# An antibody Fv against riboflavin kinase

The antibody covers a surface of metazoan riboflavin kinase that runs from the N-terminal loop, across a hydrophobic stretch of β-strand, to a helical region bearing exposed glutamates. The heavy chain (HC) takes the N-terminal side, the light chain (LC) takes a loop and the start of the helical region, and they meet over the strand.

Target: MISVLPLLVSGKVVKGFGRGGKDLGCPTANLDDEVLENLPKSLICGVYYGLARVGNGEVYKTALSIGLNPHYGNERKTLEVHLIDFHVADFYGSEIRVLIVGFIREMTAFISLDHLKAAIANDIAVSKEELPAELVDKFKIEYFSE

Starting Fv: VH: DVQLQESGPSLVKPSQTLSLTCSVTGDSMSFPNWSWIRKFPGNRLEYMGYVRYFTPPKYNPSLKSRISITRDTSKNQYYLDLNSVTTEDTATYYCANFQLRYWGQGTLVTVSA VL: DIVLTQSPATLSVTPGNSVSLSCRASQSISPFLHWYQQKSHESPRLLIKAASERVSGIPSRFSGSGSGTDFTLSINSVETEDFGMYFCQQYLGLKFTFGGGTKLEIK

Predicted complex (target, then binder):
């Protein structure tokens, strides 16, 4: 058995199909379909923590989700990245490099916006706790030095 | 489908180390996070900790000085070592996946002189 | 530490009647709560995830509700195979704790 994580993916930031960044209070990025077609089939849908870099900018911690888009009949995977402490205003069309590091939880159907916001806050807290500075520095060298 | 099975001694003497093995088979083996849980007499469940692939294991703080969870991915096995046991460590021990969706059948370990 | 308090400790019911089992958290954990059933000599079985989402294959007589600190597992028209232990479990921040359990027994 060989683990599929950590997994490095790269693509372009596109508009999302579900949870909007304004309603969630944090910036989100969706990756284009070419990235999604190359994800390992063993990578289950769920919420993950990891690292991301937009363009040639700084590396940020992320909480990200891999899901199926019910708007398209659940046939297309989505990869939605929540950039933690990211404050750059216009990033659609930018290149993004994402390192998917570990699993947080299964996807959940939320009954309210308040539950969704609480879930995102928890995912962010987990990402921060699971990515201490020493590990982030190691991953920057291995995956983000170019 | 994932299948889990615990193995190890059913009787351990006080002050010794309790050592258990979890053998895992099935489709979800690519996910590296696996847990140990125990159930005391009187039906109280305690989450003990889990092993992670690229970072150190994470343990229940109440066990931190005594517990070790390790893995051998070539054998698809995960291990629990609990040091310096007392009669209060008598419990049924379960391994489970990280999401606690799939559980082993459990193994009763009695700590007795 | 997040403490989960389940009540009652024991609930006696005649088959066919409906029951509600309570789980109260020491802080808000919504919606990060699972419900498990454990029958004698069996491992725990996940019934409800994320407070209200029934796991595939679980009978529709089981339902979960609640938010914040207060959560309920409801069993509509209890059947004889439903007797056993029921546990809630929270997973906020990947820090897992269990409630003390409710024993559902025949009256």
């Amino acid at each position: 058995m060989i683990s599929v994580l950590p997994l490095l993916v790269s693509g372009k930031v596109v508009k999302g199909f579900g949870r909007g960044g304004k309603d969630l209070g944090c910036p989100t990025a969706n990756l284009d379909d070419e990235v999604l077609e190359n994800l390992p089939k063993s990578l289950i849908c769920g919420v993950y923590y990891g690292l991301a870099r937009v363009g040639n900018g700084e590396v940020y911690k992320t909480a990200l989700s891999i899901g199926l888009n019910p708007h398209y009949g659940n046939e297309r995977k989505t990869l939605e990245v929540h950039l933690i402490d990211f404050h750059v205003a216009d990033f659609y069309g930018s290149e993004i490099r994402v390192l998917i590091v570990g699993f947080i939880r299964e996807m959940t159907a939320f009954i309210s916006l308040d539950h969704l916001k609480a879930a995102i806050a928890n995912d962010i807290a987990v990402s921060k706790e699971e990515l201490p500075a020493e590990l982030v520095d190691k991953f920057k060298i291995e995956y983000f030095s170019e | 489908d994932v299948q889990l099975q615990e193995s190890g001694p059913s009787l351990v003497k006080p002050s010794q180390t309790l050592s258990l093995t979890c053998s895992v088979t099935g489709d979800s083996m690519s996910f590296p996070n696996w847990s140990w849980i125990r159930k005391f007499p009187g039906n109280r469940l305690e989450y003990m900790g889990y092993v992670r692939y690229f970072t150190p294991p994470k343990y229940n703080p109440s066990l931190k000085s005594r517990i070790s969870i390790t893995r051998d991915t070539s054998k698809n096995q995960y291990y629990l070592d609990l040091n310096s046991v007392t009669t209060e460590d008598t419990a049924t021990y379960y391994c489970a996946n990280f999401q606690l969706r799939y559980w082993g059948q459990g193994t009763l370990v009695t700590v007795s002189a | 530490d997040i403490v989960l308090t389940q009540s009652p400790a024991t609930l006696s019911v005649t088959p066919g009647n409906s029951v509600s089992l309570s789980c109260r958290a020491s802080q808000s954990i919504s919606p990060f709560l699972h419900w498990y059933q454990q029958k004698s000599h069996e491992s725990p079985r996940l019934l409800i995830k994320a407070a209200s989402e029934r796991v595939s294959g679980i009978p529709s007589r089981f339902s979960g509700s609640g938010s914040g600190t207060d959560f309920t597992l409801s069993i509509n028209s209890v059947e004889t195979e439903d007797f056993g232990m029921y546990f809630c479990q929270q997973y906020l921040g990947l820090k897992f704790t269990f409630g003390g359990g409710t024993k559902l027994e025949i009256k």

All structures and binding effects described here are computed, and none is measured. Numbering is sequential along each chain. Antibody residues carry HC or LC, and all others belong to the target. Each variant is built on and compared with the template, the best design so far, which is initially the starting Fv.

## HC Arg52Ser and LC Leu94Gly

HC Arg52 in CDR-H2 forms a salt bridge with Glu130, while LC Leu94 in CDR-L3 rests against Ile104 and Val126. The calculation strongly disfavors the pair and finds no reliable binding arrangement. Removing a charge partner and a hydrophobic contact together probably costs too much, though their shares cannot be separated.

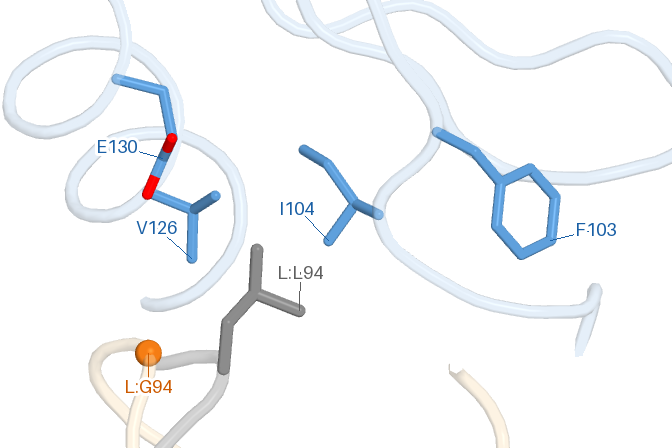
LC Leu94Gly, laid onto the template's pose near Phe103, Ile104, Val126 and Glu130, with the old side chain gray, the new one orange and target residues blue. Each close-up shows one of several predicted models, with close polar atoms joined by dashes; the discussion ignores those that don't recur across predictions.

## LC Ala50Leu

LC Ala50 in CDR-L2 lies against Thr108 in a target loop. The predicted effect of leucine is strongly negative, and the placement of the Fv becomes uncertain. The space may fit a methyl group but not a larger, branched side chain.

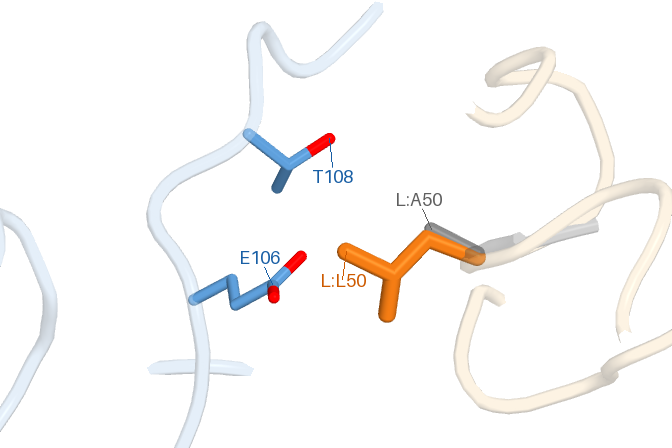
LC Ala50Leu beside Glu106 and Thr108.

## HC Lys58Ile

HC Lys58 in CDR-H2 forms salt bridges with Glu129 and Glu130. Isoleucine scores below the template and yields no dependable complex. The likely cause is that a hydrocarbon side chain cannot complement this acidic patch.

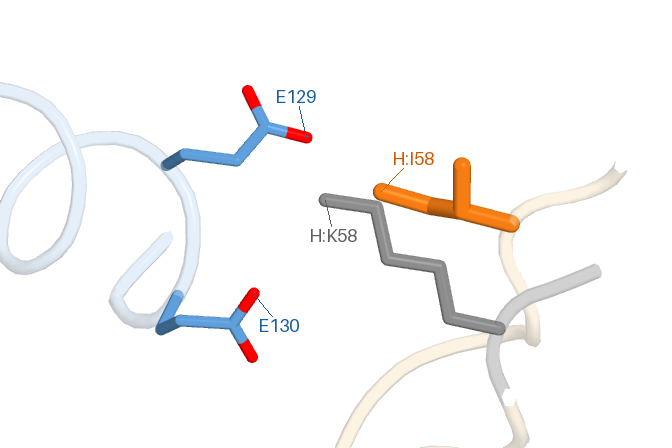
HC Lys58Ile with Glu129 and Glu130.

## HC Tyr50Trp and LC Phe32Trp

HC Tyr50 in CDR-H2 only grazes Glu130, whereas LC Phe32 in CDR-L1 sits against Arg105, Ala119 and Asn122. This variant falls far below the template, with no trustworthy model of the complex. Both replacements enlarge an aromatic ring, so crowding at either site is plausible.

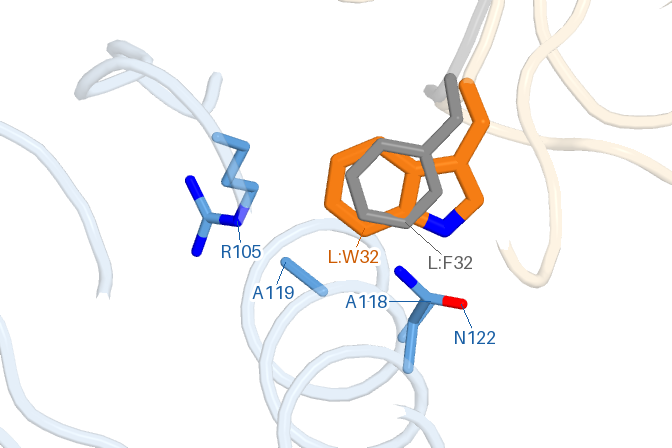
LC Phe32Trp among Arg105, Ala118, Ala119 and Asn122.

## HC Phe54Tyr

HC Phe54 in CDR-H2 contacts Leu5 and Pro6 near the target's N-terminus. The calculation is indifferent to tyrosine here. The new residue keeps those contacts, hydrogen-bonds to the Leu5 backbone and reaches Val101, Leu135 and Phe139, while LC Leu94 loses Ile104. The gains may be offset by that loss or by the cost of burying a hydroxyl. The template stays as it is.

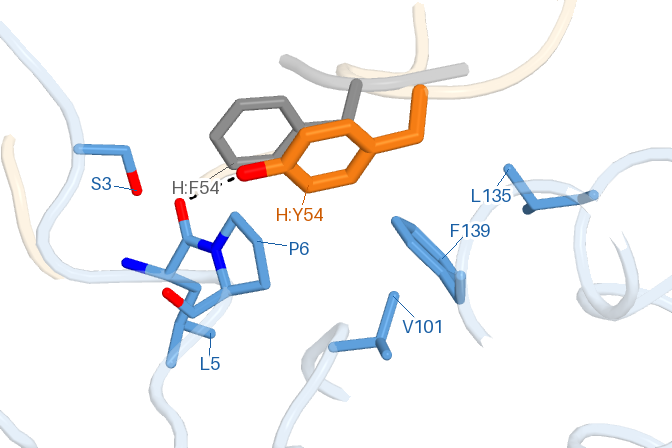
HC Phe54Tyr with Ser3, Leu5, Pro6, Val101, Leu135 and Phe139.

## LC Phe32Asp

Here aspartate replaces the LC Phe32 ring that meets Arg105, Ala119 and Asn122. The predicted effect is large and negative, and no well-defined complex emerges. Although an arginine is nearby, the site appears to need nonpolar coverage, and a short carboxylate would be costly to strip of water.

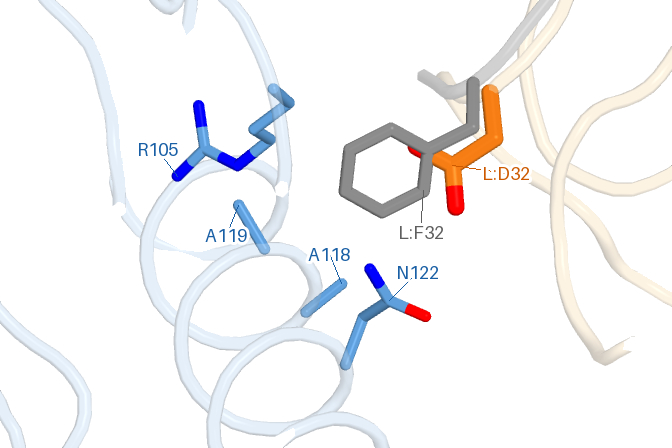
LC Phe32Asp, laid onto the template's pose near Arg105, Ala118, Ala119 and Asn122.

## LC Ser52Asn

LC Ser52 in CDR-L2 makes only glancing contact with Ile111. Asparagine scores level with the template and is not kept. Its contact with Ile111 is equally faint, and HC Tyr53 loses Ser3 elsewhere. This position is probably too peripheral for a small polar exchange to matter.

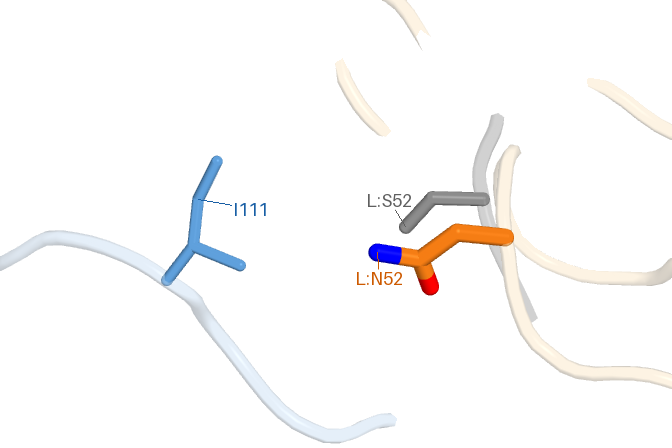
LC Ser52Asn next to Ile111.

## HC Phe98Tyr and LC Leu94Ile

HC Phe98 in CDR-H3 lies against Phe103, and LC Leu94 covers Ile104 and Val126. Conservative as both replacements are, the pair is heavily disfavored by the calculation, which cannot place the Fv with confidence. An added hydroxyl or a shifted branch point could disturb the close fit over the strand, but neither is tested alone.

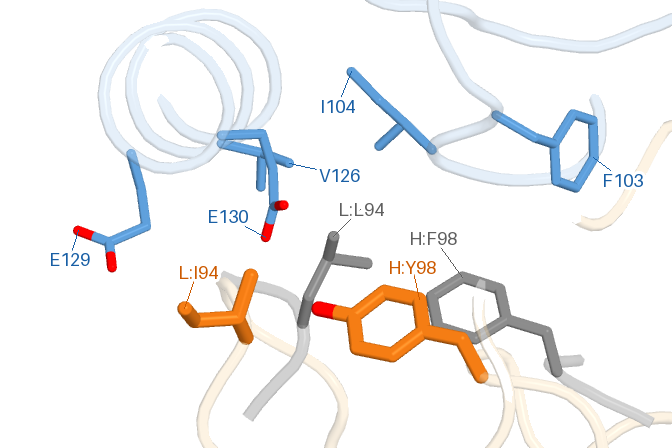
LC Leu94Ile and HC Phe98Tyr with Phe103, Ile104, Val126, Glu129 and Glu130.

## HC Thr55Arg

HC Thr55 in CDR-H2 just brushes Leu135. Arginine scores far above the template, and this variant takes over that role. HC Arg55 hydrogen-bonds to the Glu129 backbone and lies along Pro132. Elsewhere, HC Ser30 gains a backbone hydrogen bond to Ser3, HC Asn76 bonds to the Met1 backbone and HC Phe31 meets Leu5, while HC Tyr53 loses Ser3. The long, positive side chain probably helps by reaching an acidic region that threonine cannot.

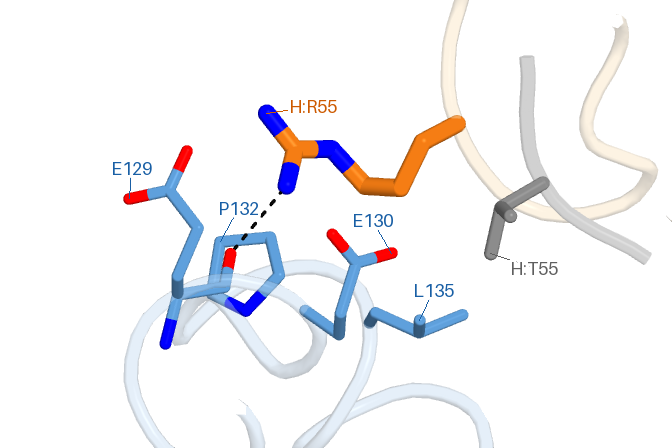
HC Thr55Arg with Glu129, Glu130, Pro132 and Leu135.

## HC Phe54Val and LC Phe32Met

In the new template, HC Phe54 touches Pro6, Val101, Leu135 and Phe139, and LC Phe32 still meets Arg105, Ala119 and Asn122. The calculation favors the pair, so both replacements are carried forward.

HC Val54 contacts Leu5, Pro6 and Val101, and LC Met32 keeps Ala119 and Asn122. HC Pro32 now reaches Phe103, HC Tyr53 regains Ser3 and HC Arg55 meets Tyr49. HC Ser30 loses its bond to Ser3, and HC Phe31 leaves Leu5 and Tyr48. Slimmer hydrophobic side chains may let the Fv settle more comfortably, though neither replacement can take the credit alone.

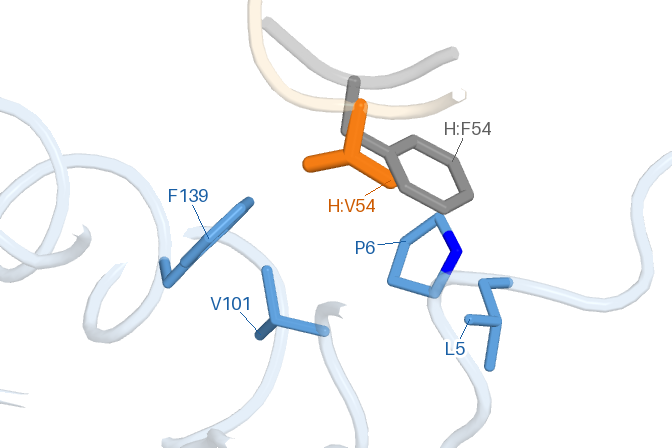
HC Phe54Val with Leu5, Pro6, Val101 and Phe139, with the earlier binder laid onto the new pose.

## HC Ser30Lys and LC Gly93Glu

HC Ser30 in CDR-H1 skims Ser42 and Ile44, and LC Gly93 in CDR-L3 hydrogen-bonds through its backbone to Asn122. The predicted effect is sharply negative, leaving the binding mode unresolved. Each replacement puts a long, charged side chain in place of a very small residue, and either could be responsible.

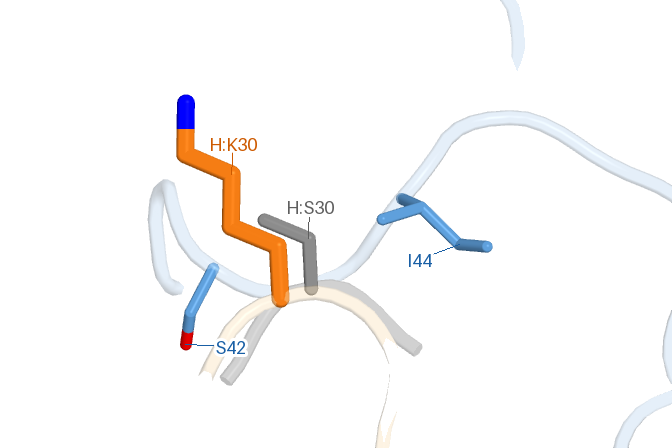
HC Ser30Lys, laid onto the template's pose near Ser42 and Ile44.

## HC Arg52Tyr

Tyrosine replaces HC Arg52, a salt-bridge partner of Glu130. The variant scores far below the template. HC Tyr52 lies against Val101 and Gly102 and hydrogen-bonds to their backbones, and HC Tyr50 picks up a hydrogen bond to Glu130. Meanwhile, HC Trp34 loses Met1, HC Val54 loses Leu5 and HC Arg55 loses Tyr49. Neutral hydrogen bonds apparently cannot make up for the charge pair, which the earlier serine variant also lacks.

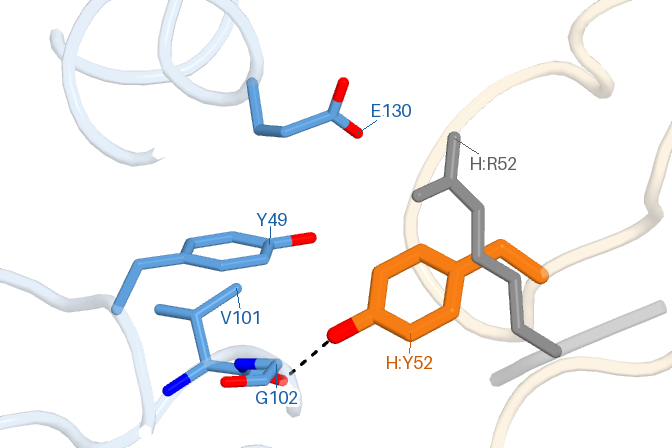
HC Arg52Tyr with Tyr49, Val101, Gly102 and Glu130.

## HC Gln99Pro

HC Gln99 in CDR-H3 contacts Phe103 and Glu106. The predicted effect is positive, and the proline variant becomes the template. HC Pro99 keeps only Glu106, but HC Asp27 gains a hydrogen bond to the Met1 backbone, HC Ser30 meets Val4 and HC Arg71 meets Met1. The local contacts do not explain the gain. Proline may instead hold this short loop in a useful shape.

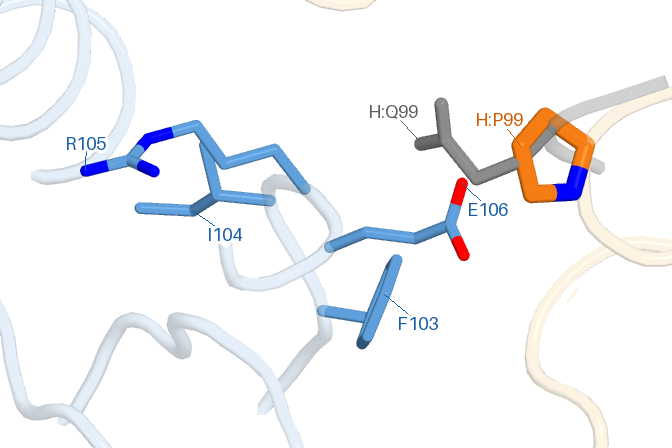
HC Gln99Pro with Phe103, Ile104, Arg105 and Glu106.

## LC Leu92Tyr

LC Leu92 in CDR-L3 leans on Asn122. With tyrosine the predicted effect is neutral, and the template retains leucine. The ring touches the same asparagine and finds no new partner, so its extra bulk presumably faces solvent.

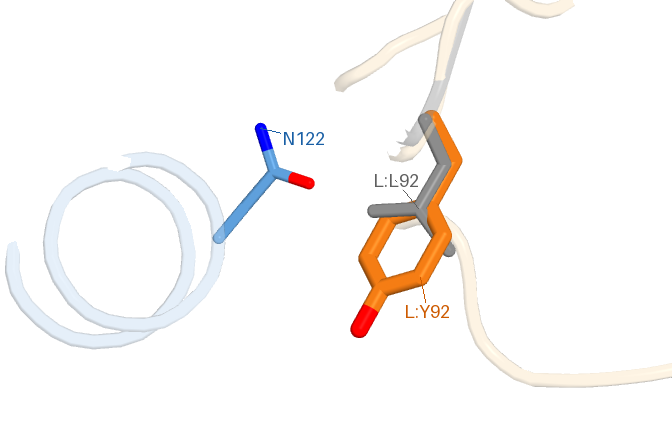
LC Leu92Tyr against Asn122.

## HC Phe31Ala and LC Gly93Leu

HC Phe31 in CDR-H1 now has only marginal contact with Ile2, and the LC Gly93 backbone bonds to Asn122. The pair is disfavored by the calculation. LC Leu93 preserves that bond and adds Ala125, while HC Ala31 touches Tyr48. HC Asn76 gains contact with Met1, and LC Lys49 bonds to the Met107 backbone. However, HC Val24 and HC Asp27 release Met1, and HC Met29 loses Ser42. The losses cluster around CDR-H1, suggesting a disturbance of that loop.

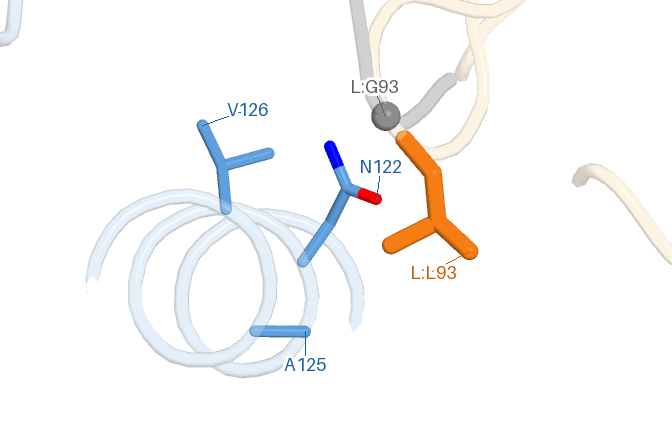
LC Gly93Leu with Asn122, Ala125 and Val126.

## HC Phe31Ala

This variant removes the HC Phe31 ring, with its faint Ile2 contact, and changes nothing else. It too scores below the template. HC Ala31 has no persistent target contact, HC Asp27 and HC Ser30 lose hydrogen bonds to the backbones of Met1 and Ile2, and HC Met29 loses Ile44. The ring probably braces CDR-H1 so that its neighbors can engage the target. Its removal could account for the previous result without any penalty from LC Leu93.

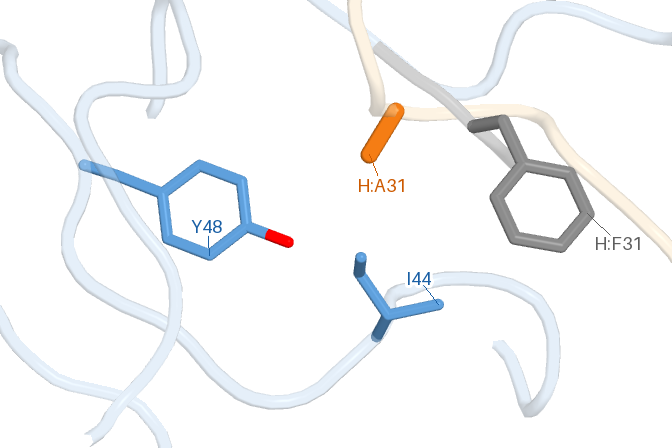
HC Phe31Ala near Ile44 and Tyr48.

## LC Ser30Ala

LC Ser30 in CDR-L1 hydrogen-bonds to His115. Alanine scores about the same as the template and is not adopted. It touches His115 and Ala118 only lightly, while LC Ser52 moves against Ile111. The hydrogen bond seems to contribute little, perhaps because water can substitute for it.

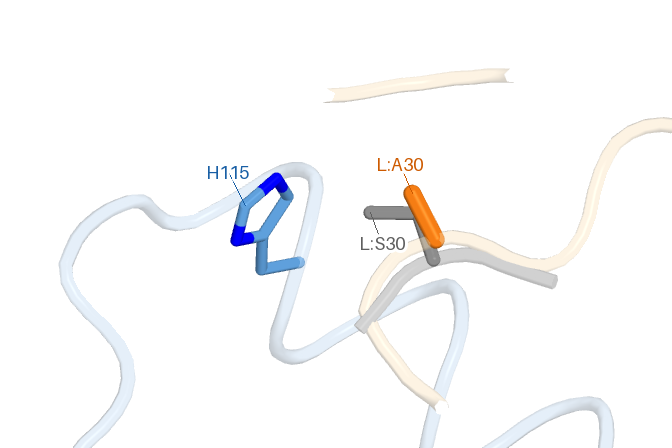
LC Ser30Ala beside His115.

## The resulting design

The best design combines HC Phe54Val, HC Thr55Arg, HC Gln99Pro and LC Phe32Met. It scores far above the starting Fv, and its interface is predicted with confidence.

Final Fv: VH: DVQLQESGPSLVKPSQTLSLTCSVTGDSMSFPNWSWIRKFPGNRLEYMGYVRYVRPPKYNPSLKSRISITRDTSKNQYYLDLNSVTTEDTATYYCANFPLRYWGQGTLVTVSA VL: DIVLTQSPATLSVTPGNSVSLSCRASQSISPMLHWYQQKSHESPRLLIKAASERVSGIPSRFSGSGSGTDFTLSINSVETEDFGMYFCQQYLGLKFTFGGGTKLEIK

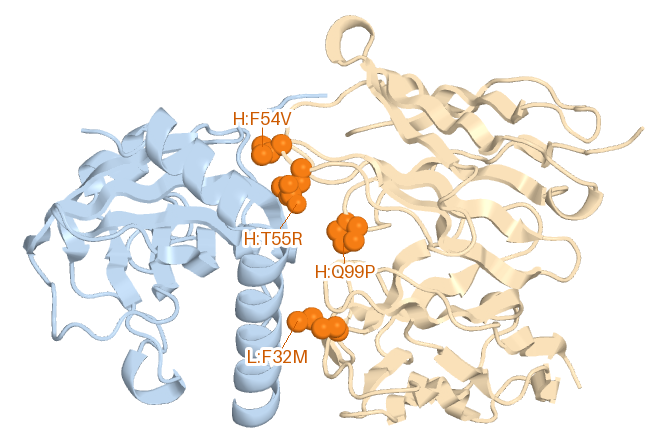
The whole final complex, with the target pale blue, the binder pale orange and the side chains that differ from the start as orange spheres.

## What this target wants from a binder

The predictions most clearly favor positive charge opposite the acidic patch. In the final model, HC Arg52, HC Arg55 and HC Lys58 all form salt bridges with Glu130, and uncharged residues at HC 52 or HC 58 fare worse.

Nonpolar side chains of the right size carry the rest of the core. HC Val54 covers Leu5, Pro6 and Val101, HC Phe98 covers Phe103, and LC Leu94 covers Ile104 and Val126. LC 32 suits methionine or phenylalanine against Ala119 and Asn122. The evidence for HC Val54, HC Phe98, LC Leu94 and LC Met32 comes only from paired replacements.

The calculation also favors HC Pro99 and HC Phe31, probably for loop shape, with CDR-H1 and nearby framework residues holding the target's N-terminus. LC 30, LC 52 and LC 92 tolerate the replacements tried without predicted gain. The predictions argue against bulk at LC 50, aspartate at LC 32, and long charged residues placed together at HC 30 and LC 93, and above all against trading away positive charge near Glu130.